The target was a DUF427 domain-containing protein.

Target sequence: MSKPRLQPGPDHPITITPTGGRVTVTAGGTVVADTANALTLQEASYPPVQYIPLADVDRSLLTRSDKQTYCPYKGDAGYYSLPGAADAVWEYTDPYDAVAGIRGHVAFYPDKVELRIADRTAAG

Starting antibody Fv, numbered sequentially along each chain: VH: QVQLVQSGAEVKKPGASVKVSCKASGYRSTSYIINWMRQAPGQGLEWMGWIKRYNGNTKYADKFQGRVTFTLDTSISTAYMELSRLRSDDTAVYYCARLVVGPDYWKMYWGQGTLVTVSS VL: DVVMTQSPLSLPVTLGQPASISCRSSQSVTIGDLSKHLHWYLQKPGQSPQLLIYKGSNRASGVPDRFSGSGSGTDFTLKISRVEAEDVGVYYCMQDLHLPYTFGQGTKLEIK

This is the structural model for those sequences.
Amino acid sequence: MSKPRLQPGPDHPITITPTGGRVTVTAGGTVVADTANALTLQEASYPPVQYIPLADVDRSLLTRSDKQTYCPYKGDAGYYSLPGAADAVWEYTDPYDAVAGIRGHVAFYPDKVELRIADRTAAG
Amino acid sequence: QVQLVQSGAEVKKPGASVKVSCKASGYRSTSYIINWMRQAPGQGLEWMGWIKRYNGNTKYADKFQGRVTFTLDTSISTAYMELSRLRSDDTAVYYCARLVVGPDYWKMYWGQGTLVTVSS
Amino acid sequence: DVVMTQSPLSLPVTLGQPASISCRSSQSVTIGDLSKHLHWYLQKPGQSPQLLIYKGSNRASGVPDRFSGSGSGTDFTLKISRVEAEDVGVYYCMQDLHLPYTFGQGTKLEIK
Repeated sequence: MSKPRLQPGPDHPITITPTGGRVTVTAGGTVVADTANALTLQEASYPPVQYIPLADVDRSLLTRSDKQTYCPYKGDAGYYSLPGAADAVWEYTDPYDAVAGIRGHVAFYPDKVELRIADRTAAG
Repeated sequence: QVQLVQSGAEVKKPGASVKVSCKASGYRSTSYIINWMRQAPGQGLEWMGWIKRYNGNTKYADKFQGRVTFTLDTSISTAYMELSRLRSDDTAVYYCARLVVGPDYWKMYWGQGTLVTVSS
Repeated sequence: DVVMTQSPLSLPVTLGQPASISCRSSQSVTIGDLSKHLHWYLQKPGQSPQLLIYKGSNRASGVPDRFSGSGSGTDFTLKISRVEAEDVGVYYCMQDLHLPYTFGQGTKLEIK
């Protein structure tokens, strides 16, 4: 049987926009990612998620996980672990068309890493 | 690992303001939303609004619009709720709470609550 | 505002027996079968609320499998298959589809 699939719409919107500033990710003081090319995914009433190009992640810190999950709006997600943080990173490797922009990007659990977006008020 | 620690109880007179702080410890991300709720003695929970760390955007419940302000001090990982022109019916325990969402993960972290008593 | 109505408001239960709490909303809090904006919280005596069930039927991390949620649209149910002493407290349903977000008035569960 095929997995159930839903389309984003007015009652469950999903938008993907350039974050527009520098995004850094550290874990245990080690820089995991540093990019100017992150995307902000906003979904329904949920907190925004930073999707970071995998090319801007230090791959030597990633360990592939056997974990998989499914989102009816986005598709199948795979996972990576960081040193000291199991399954802290997810990726939709073949995202559905409505969210195709996150292909080649990873996201991080915000309670397992330090993710900082450049402070626009400080930049003035 | 993540804890939200709120400032201590306060006693205020009608017409004053109160500012409740909510400090995250163990929290390392700047991409989050802080919700504020309150609970009057013997009553249920009431949502007051939220603030998004990412862009500073706020949403206030209409009931509190014009009296409540949410702010952040990111240098000390602290969120603030200020409620002005206090009335006796603002006596309540005030809570901050943070939602963390992932593909298989929906977790709410609550502060311990701050009792604000408004008495004439 | 969307009114969330819980039933019963007081729920005395014998240890080991099942319990059921109803939550009815004045407007639908569901988008299709999979997008349910209805959550259940437990506030144990002297504690902050804790999430039990999110999106209608999903158990939060660490919540025992004796808790289950069901329903859609305007009518939702929380079930406890076998009540234990640590289940005492006030149960709230909450919707986050329509602003302002609103809670039910609470159901106080206590052991008879």

All structures and changes in binding described here were predicted, not measured.

Round 1 changed VH leucine 99 to methionine, and predicted affinity stayed about the same. Both side chains rested against target Pro47, suggesting that either flexible, nonpolar residue could cover its ring. The starting design remained the parent.

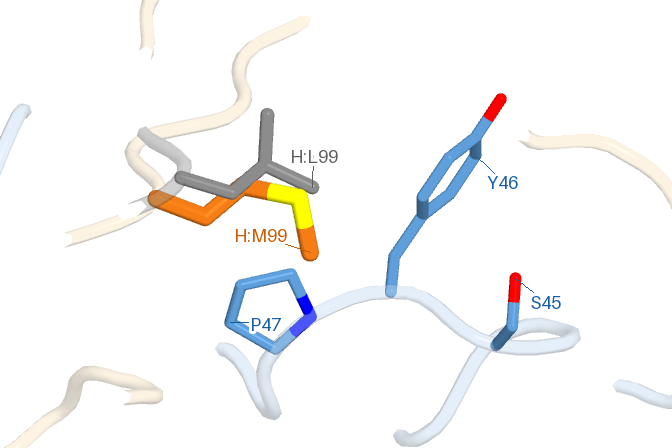
VH leucine 99 to methionine is shown with the old side chain gray, the new one orange, and target Ser45, Tyr46 and Pro47 blue. Only one of the repeated predictions is pictured each time, with dashes for its possible hydrogen bonds; the text follows the consensus of the predictions, so the two can differ.

Round 2 changed VL leucine 34 to valine. Predicted affinity was higher, and the variant became the parent. In CDR-L1, the shorter, branched valine met the same nonpolar patch as leucine, formed by target Pro4, Leu6 and Pro72, so the contacts did not explain the gain.

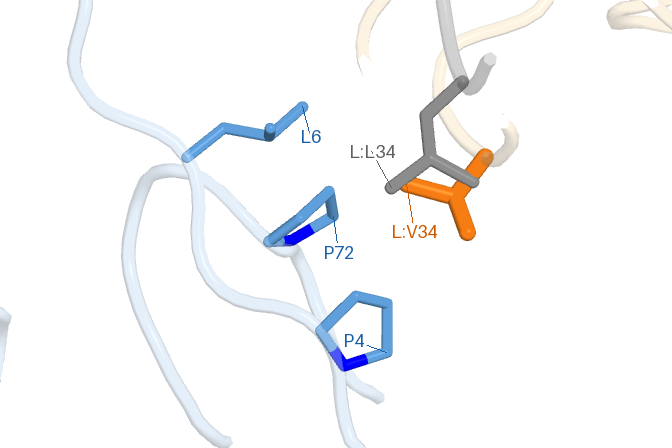
VL leucine 34 to valine appears beside target Pro4, Leu6 and Pro72.

Round 3 combined three VH edits: arginine 28 to methionine, glycine 56 to glutamine and leucine 99 to tyrosine. Predicted affinity was lower. Met28 still touched target Asp111 but lacked Arg28's hydrogen bonds to the target backbone. Gln56 found no lasting partner, and Tyr99 stayed against target Pro47. The lost bonds may have mattered, but no edit was isolated.

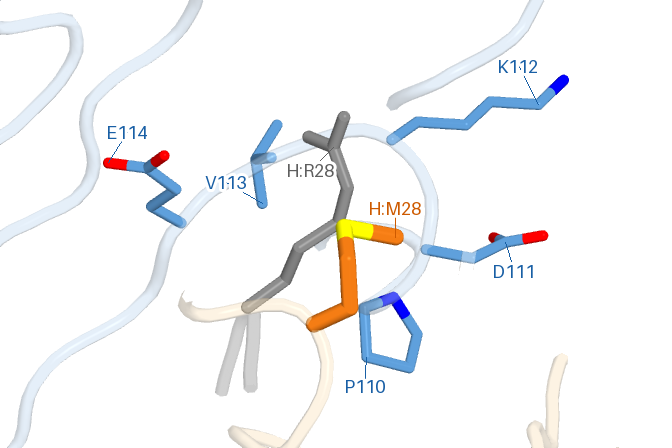
VH arginine 28 to methionine is shown with target Pro110 through Glu114.

In round 4, VH arginine 28 to asparagine left predicted affinity essentially unchanged, and the parent was kept. Asn28 only grazed target Glu114 and Leu115, giving up the bonds to target Asp111 and Leu115. Their loss alone therefore probably did not explain round 3.

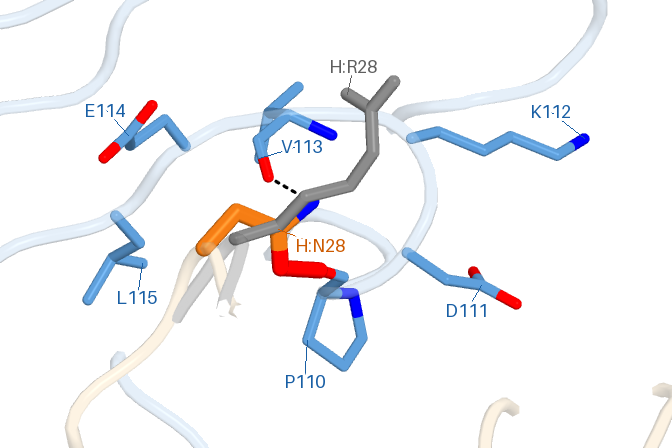
VH arginine 28 to asparagine appears with target Pro110 through Leu115.

Round 5 changed VH tyrosine 105 to arginine, with predicted affinity level with the parent's. Arginine stayed against target Tyr109 and replaced a hydrogen bond to target Asp111 with a salt bridge. It also brought its positive charge near target Lys112, perhaps cancelling the benefit. The edit was dropped.

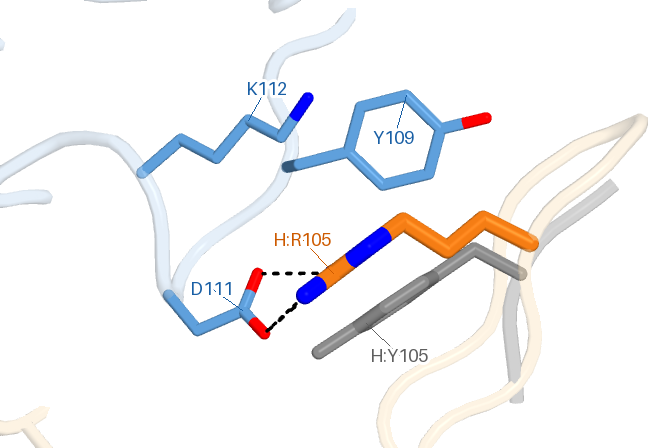
VH tyrosine 105 to arginine is shown among target Tyr109, Asp111 and Lys112.

Round 6, VH serine 31 to proline, made little difference to predicted affinity and was not carried forward. Proline could not donate serine's hydrogen bond to the backbone of target Pro48, and VH Tyr54 also left that residue. Both contacts seemed dispensable.

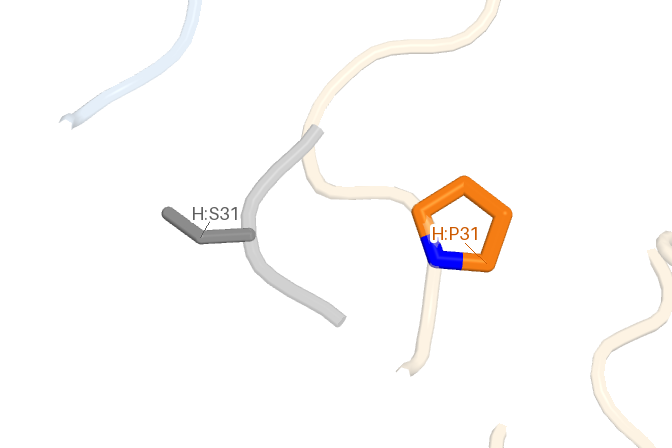
VH serine 31 to proline is shown with the old binder laid onto the new pose and no target residue near enough to draw.

Round 7 changed VH isoleucine 33 to methionine. Predicted affinity was much higher, making this the parent. Isoleucine had touched only target Pro47, whereas methionine lay across Tyr46, Pro47 and Pro48. Its longer, unbranched side chain probably fitted these rings better. Beside it in CDR-H1, VH Tyr32 gained packing and a backbone hydrogen bond at target Ile117, although VH Ser31 and Tyr54 released target Pro48.

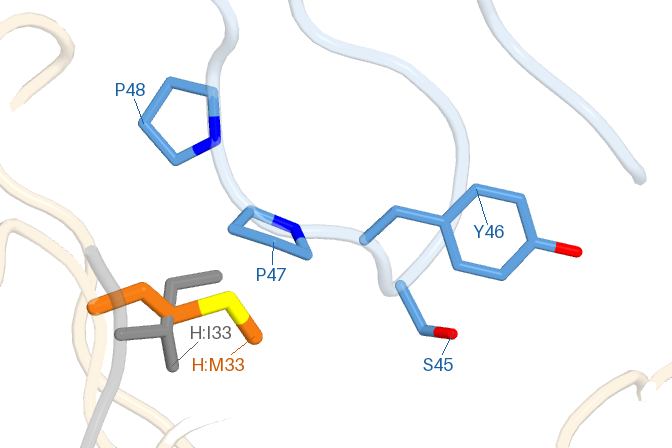
VH isoleucine 33 to methionine appears against target Ser45 through Pro48.

Round 8 changed VH lysine 52 to leucine, VH tyrosine 105 to serine and VL serine 35 to aspartate, giving much lower predicted affinity. Leucine could not replace lysine's hydrogen bonds to target Gln42 and the backbone of Ala44 and Tyr46. The small VH Ser105 lost target Asp111 and scarcely reached Tyr109. VL Asp35 kept target Tyr73 and added a bond to His12. The VH losses were the likelier cause, though their shares were unknown.

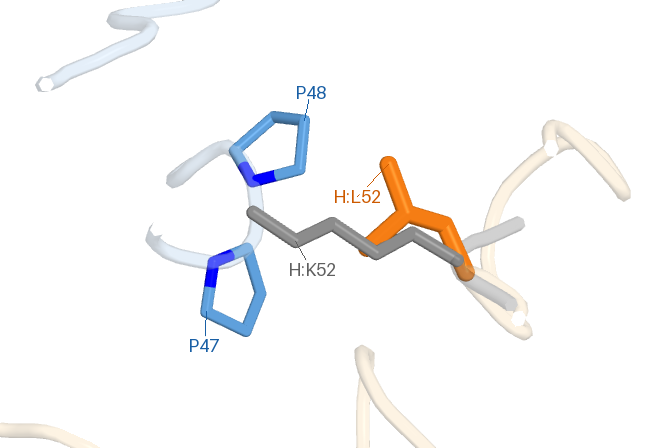
VH lysine 52 to leucine is shown near target Pro47 and Pro48, with the old binder laid onto the new pose.

Round 9 brought together VH arginine 28 to leucine, VH glycine 102 to isoleucine and VL lysine 55 to glutamate. Predicted affinity came out far lower, and the binder shifted. VH Leu28 lost the hydrogen bonds to the target backbone, VL Glu55 no longer held target Tyr46, and VH Ile102 pressed against target Tyr109 and Pro110. Either the added bulk or the reversed charge could have contributed to the shift.

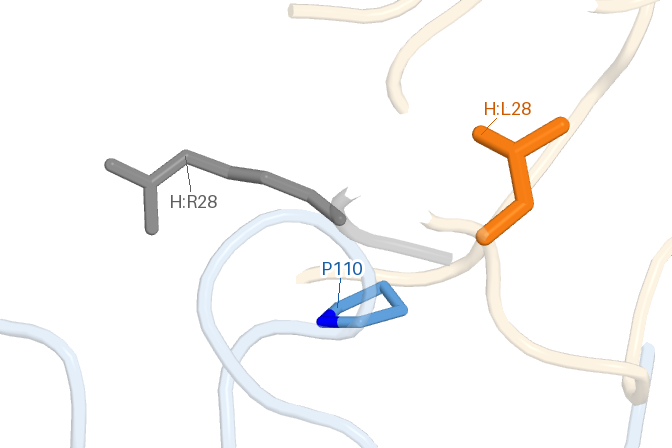
VH arginine 28 to leucine is shown near target Pro110, with the old binder laid onto the new pose.

Round 10 made three VH edits: asparagine 55 to histidine, valine 100 to aspartate and glycine 102 to proline. Predicted affinity was higher, and all three entered the parent. His55 gave up a hydrogen bond to target Gln42, while Asp100 kept valine's contact with target Pro110. Pro102 settled against target Trp90 and Tyr109, which glycine had only brushed. Proline suits aromatic faces and may have stiffened CDR-H3, but its contribution was not tested separately.

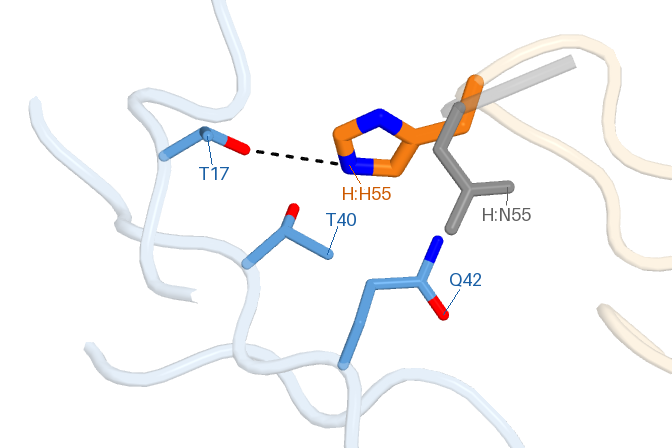
VH asparagine 55 to histidine appears with target Thr17, Thr40 and Gln42.

In round 11, the VH edits were tyrosine 32 to arginine, arginine 53 to lysine and tyrosine 54 to phenylalanine. The variant had far lower predicted affinity and could not be placed reliably on the target. In the parent, both tyrosines lay against target Ile117, and VH Arg53 formed a salt bridge with target Asp119. Disturbing that cluster was a plausible but unconfirmed cause.

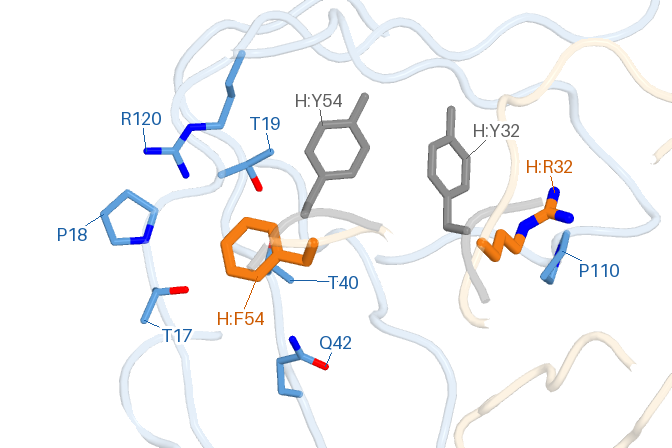
VH tyrosine 54 to phenylalanine and tyrosine 32 to arginine are laid onto the parent's pose, near target residues including Thr17, Gln42, Pro110 and Arg120.

Round 12 changed VH valine 101 to tyrosine, and predicted affinity was much lower. Valine had sat on target Pro47, while tyrosine met target Pro110 and Asp111 instead. The binder moved, and VH Arg28 lost contacts with target Lys112 and Val113. The ring was probably too large for valine's place.

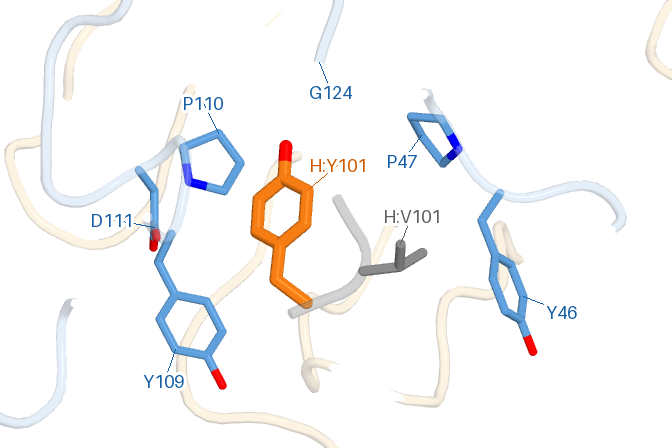
VH valine 101 to tyrosine is shown with target Tyr46, Pro47 and Tyr109 through Asp111.

Round 13 combined VH lysine 52 to valine, VL glycine 32 to tyrosine and VL serine 35 to valine. Much lower predicted affinity followed. VH Val52 still touched target Pro48 but lost the bonds to the backbone of Ala44 and Tyr46. VL Val35 likewise kept contact with target Tyr73 without its hydrogen bond, while VL Tyr32 leaned on target Leu6. Together with round 8, this suggested that nonpolar contact could not replace the lysine's amino group.

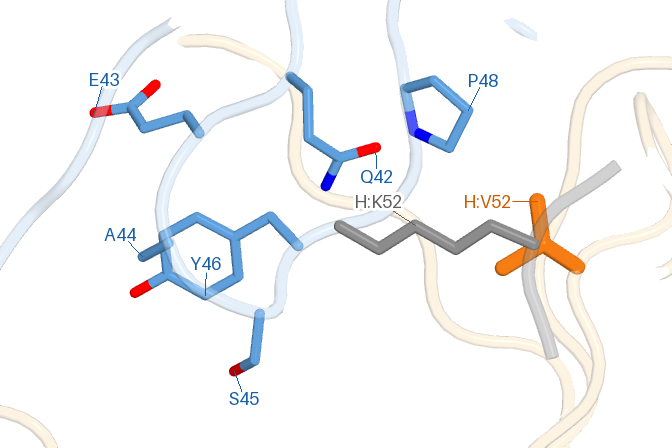
VH lysine 52 to valine appears beside target Gln42 through Tyr46 and Pro48.

Round 14 changed VH tyrosine 32 to isoleucine, VH tryptophan 50 to tyrosine and VH aspartate 104 to leucine. Predicted affinity was far lower, with no dependable model of the complex to explain it. Leucine could not reproduce aspartate's salt bridge to target Lys67 or its hydrogen bond to Tyr109. VH Tyr32's hold on target Ile117 was also at stake, whereas VH Trp50 had only skimmed target Ser45.

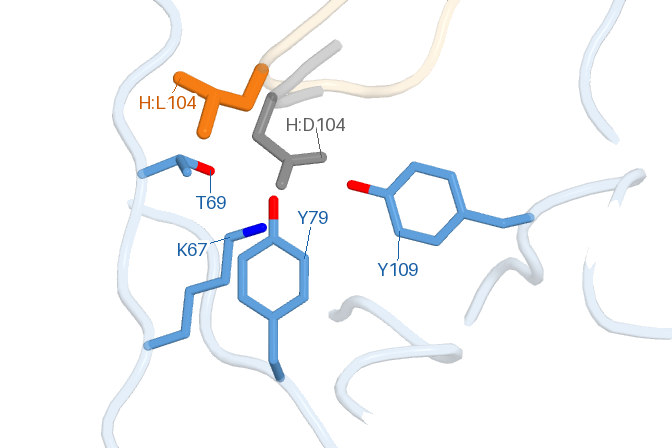
VH aspartate 104 to leucine is shown with target Lys67, Thr69, Tyr79 and Tyr109.

The best design was the round 10 variant, with predicted affinity much higher than the start's. It carried VL Val34 and VH Met33, His55, Asp100 and Pro102.

Final sequences: VH: QVQLVQSGAEVKKPGASVKVSCKASGYRSTSYMINWMRQAPGQGLEWMGWIKRYHGNTKYADKFQGRVTFTLDTSISTAYMELSRLRSDDTAVYYCARLDVPPDYWKMYWGQGTLVTVSS VL: DVVMTQSPLSLPVTLGQPASISCRSSQSVTIGDVSKHLHWYLQKPGQSPQLLIYKGSNRASGVPDRFSGSGSGTDFTLKISRVEAEDVGVYYCMQDLHLPYTFGQGTKLEIK

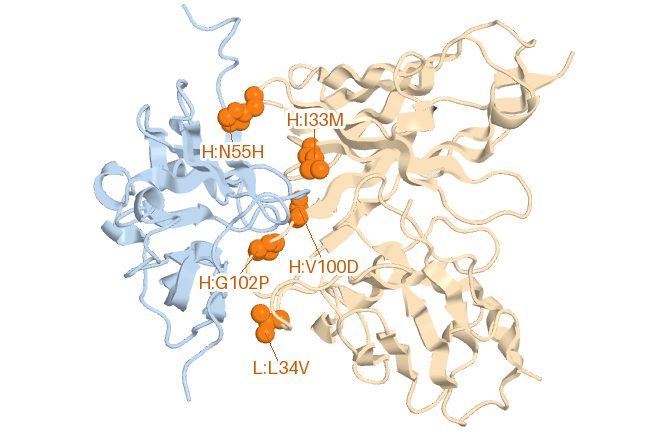
The final complex is shown with the target pale blue, the binder pale orange and side chains differing from the start as orange spheres.

Overall, the predictions favored closely fitted nonpolar side chains: methionine at VH 33 and a compact valine at VH 101 on the target's Tyr46–Pro47 loop, and valine at VL 34 against target Pro4, Leu6 and Pro72. Single edits supported these preferences. Combined edits suggested, less firmly, proline at VH 102 against target Trp90 and Tyr109, lysine at VH 52 to bond the target backbone, and aspartate at VH 104 opposite target Lys67. They also favored keeping VH Tyr32, Arg53 and Tyr54 around target Ile117 and Asp119. VH 28, 31, 99 and 105 each tolerated a substitution without gain. The predictions argued most clearly against bulk at VH 101, and more tentatively against trading charged hydrogen-bonding side chains for nonpolar ones.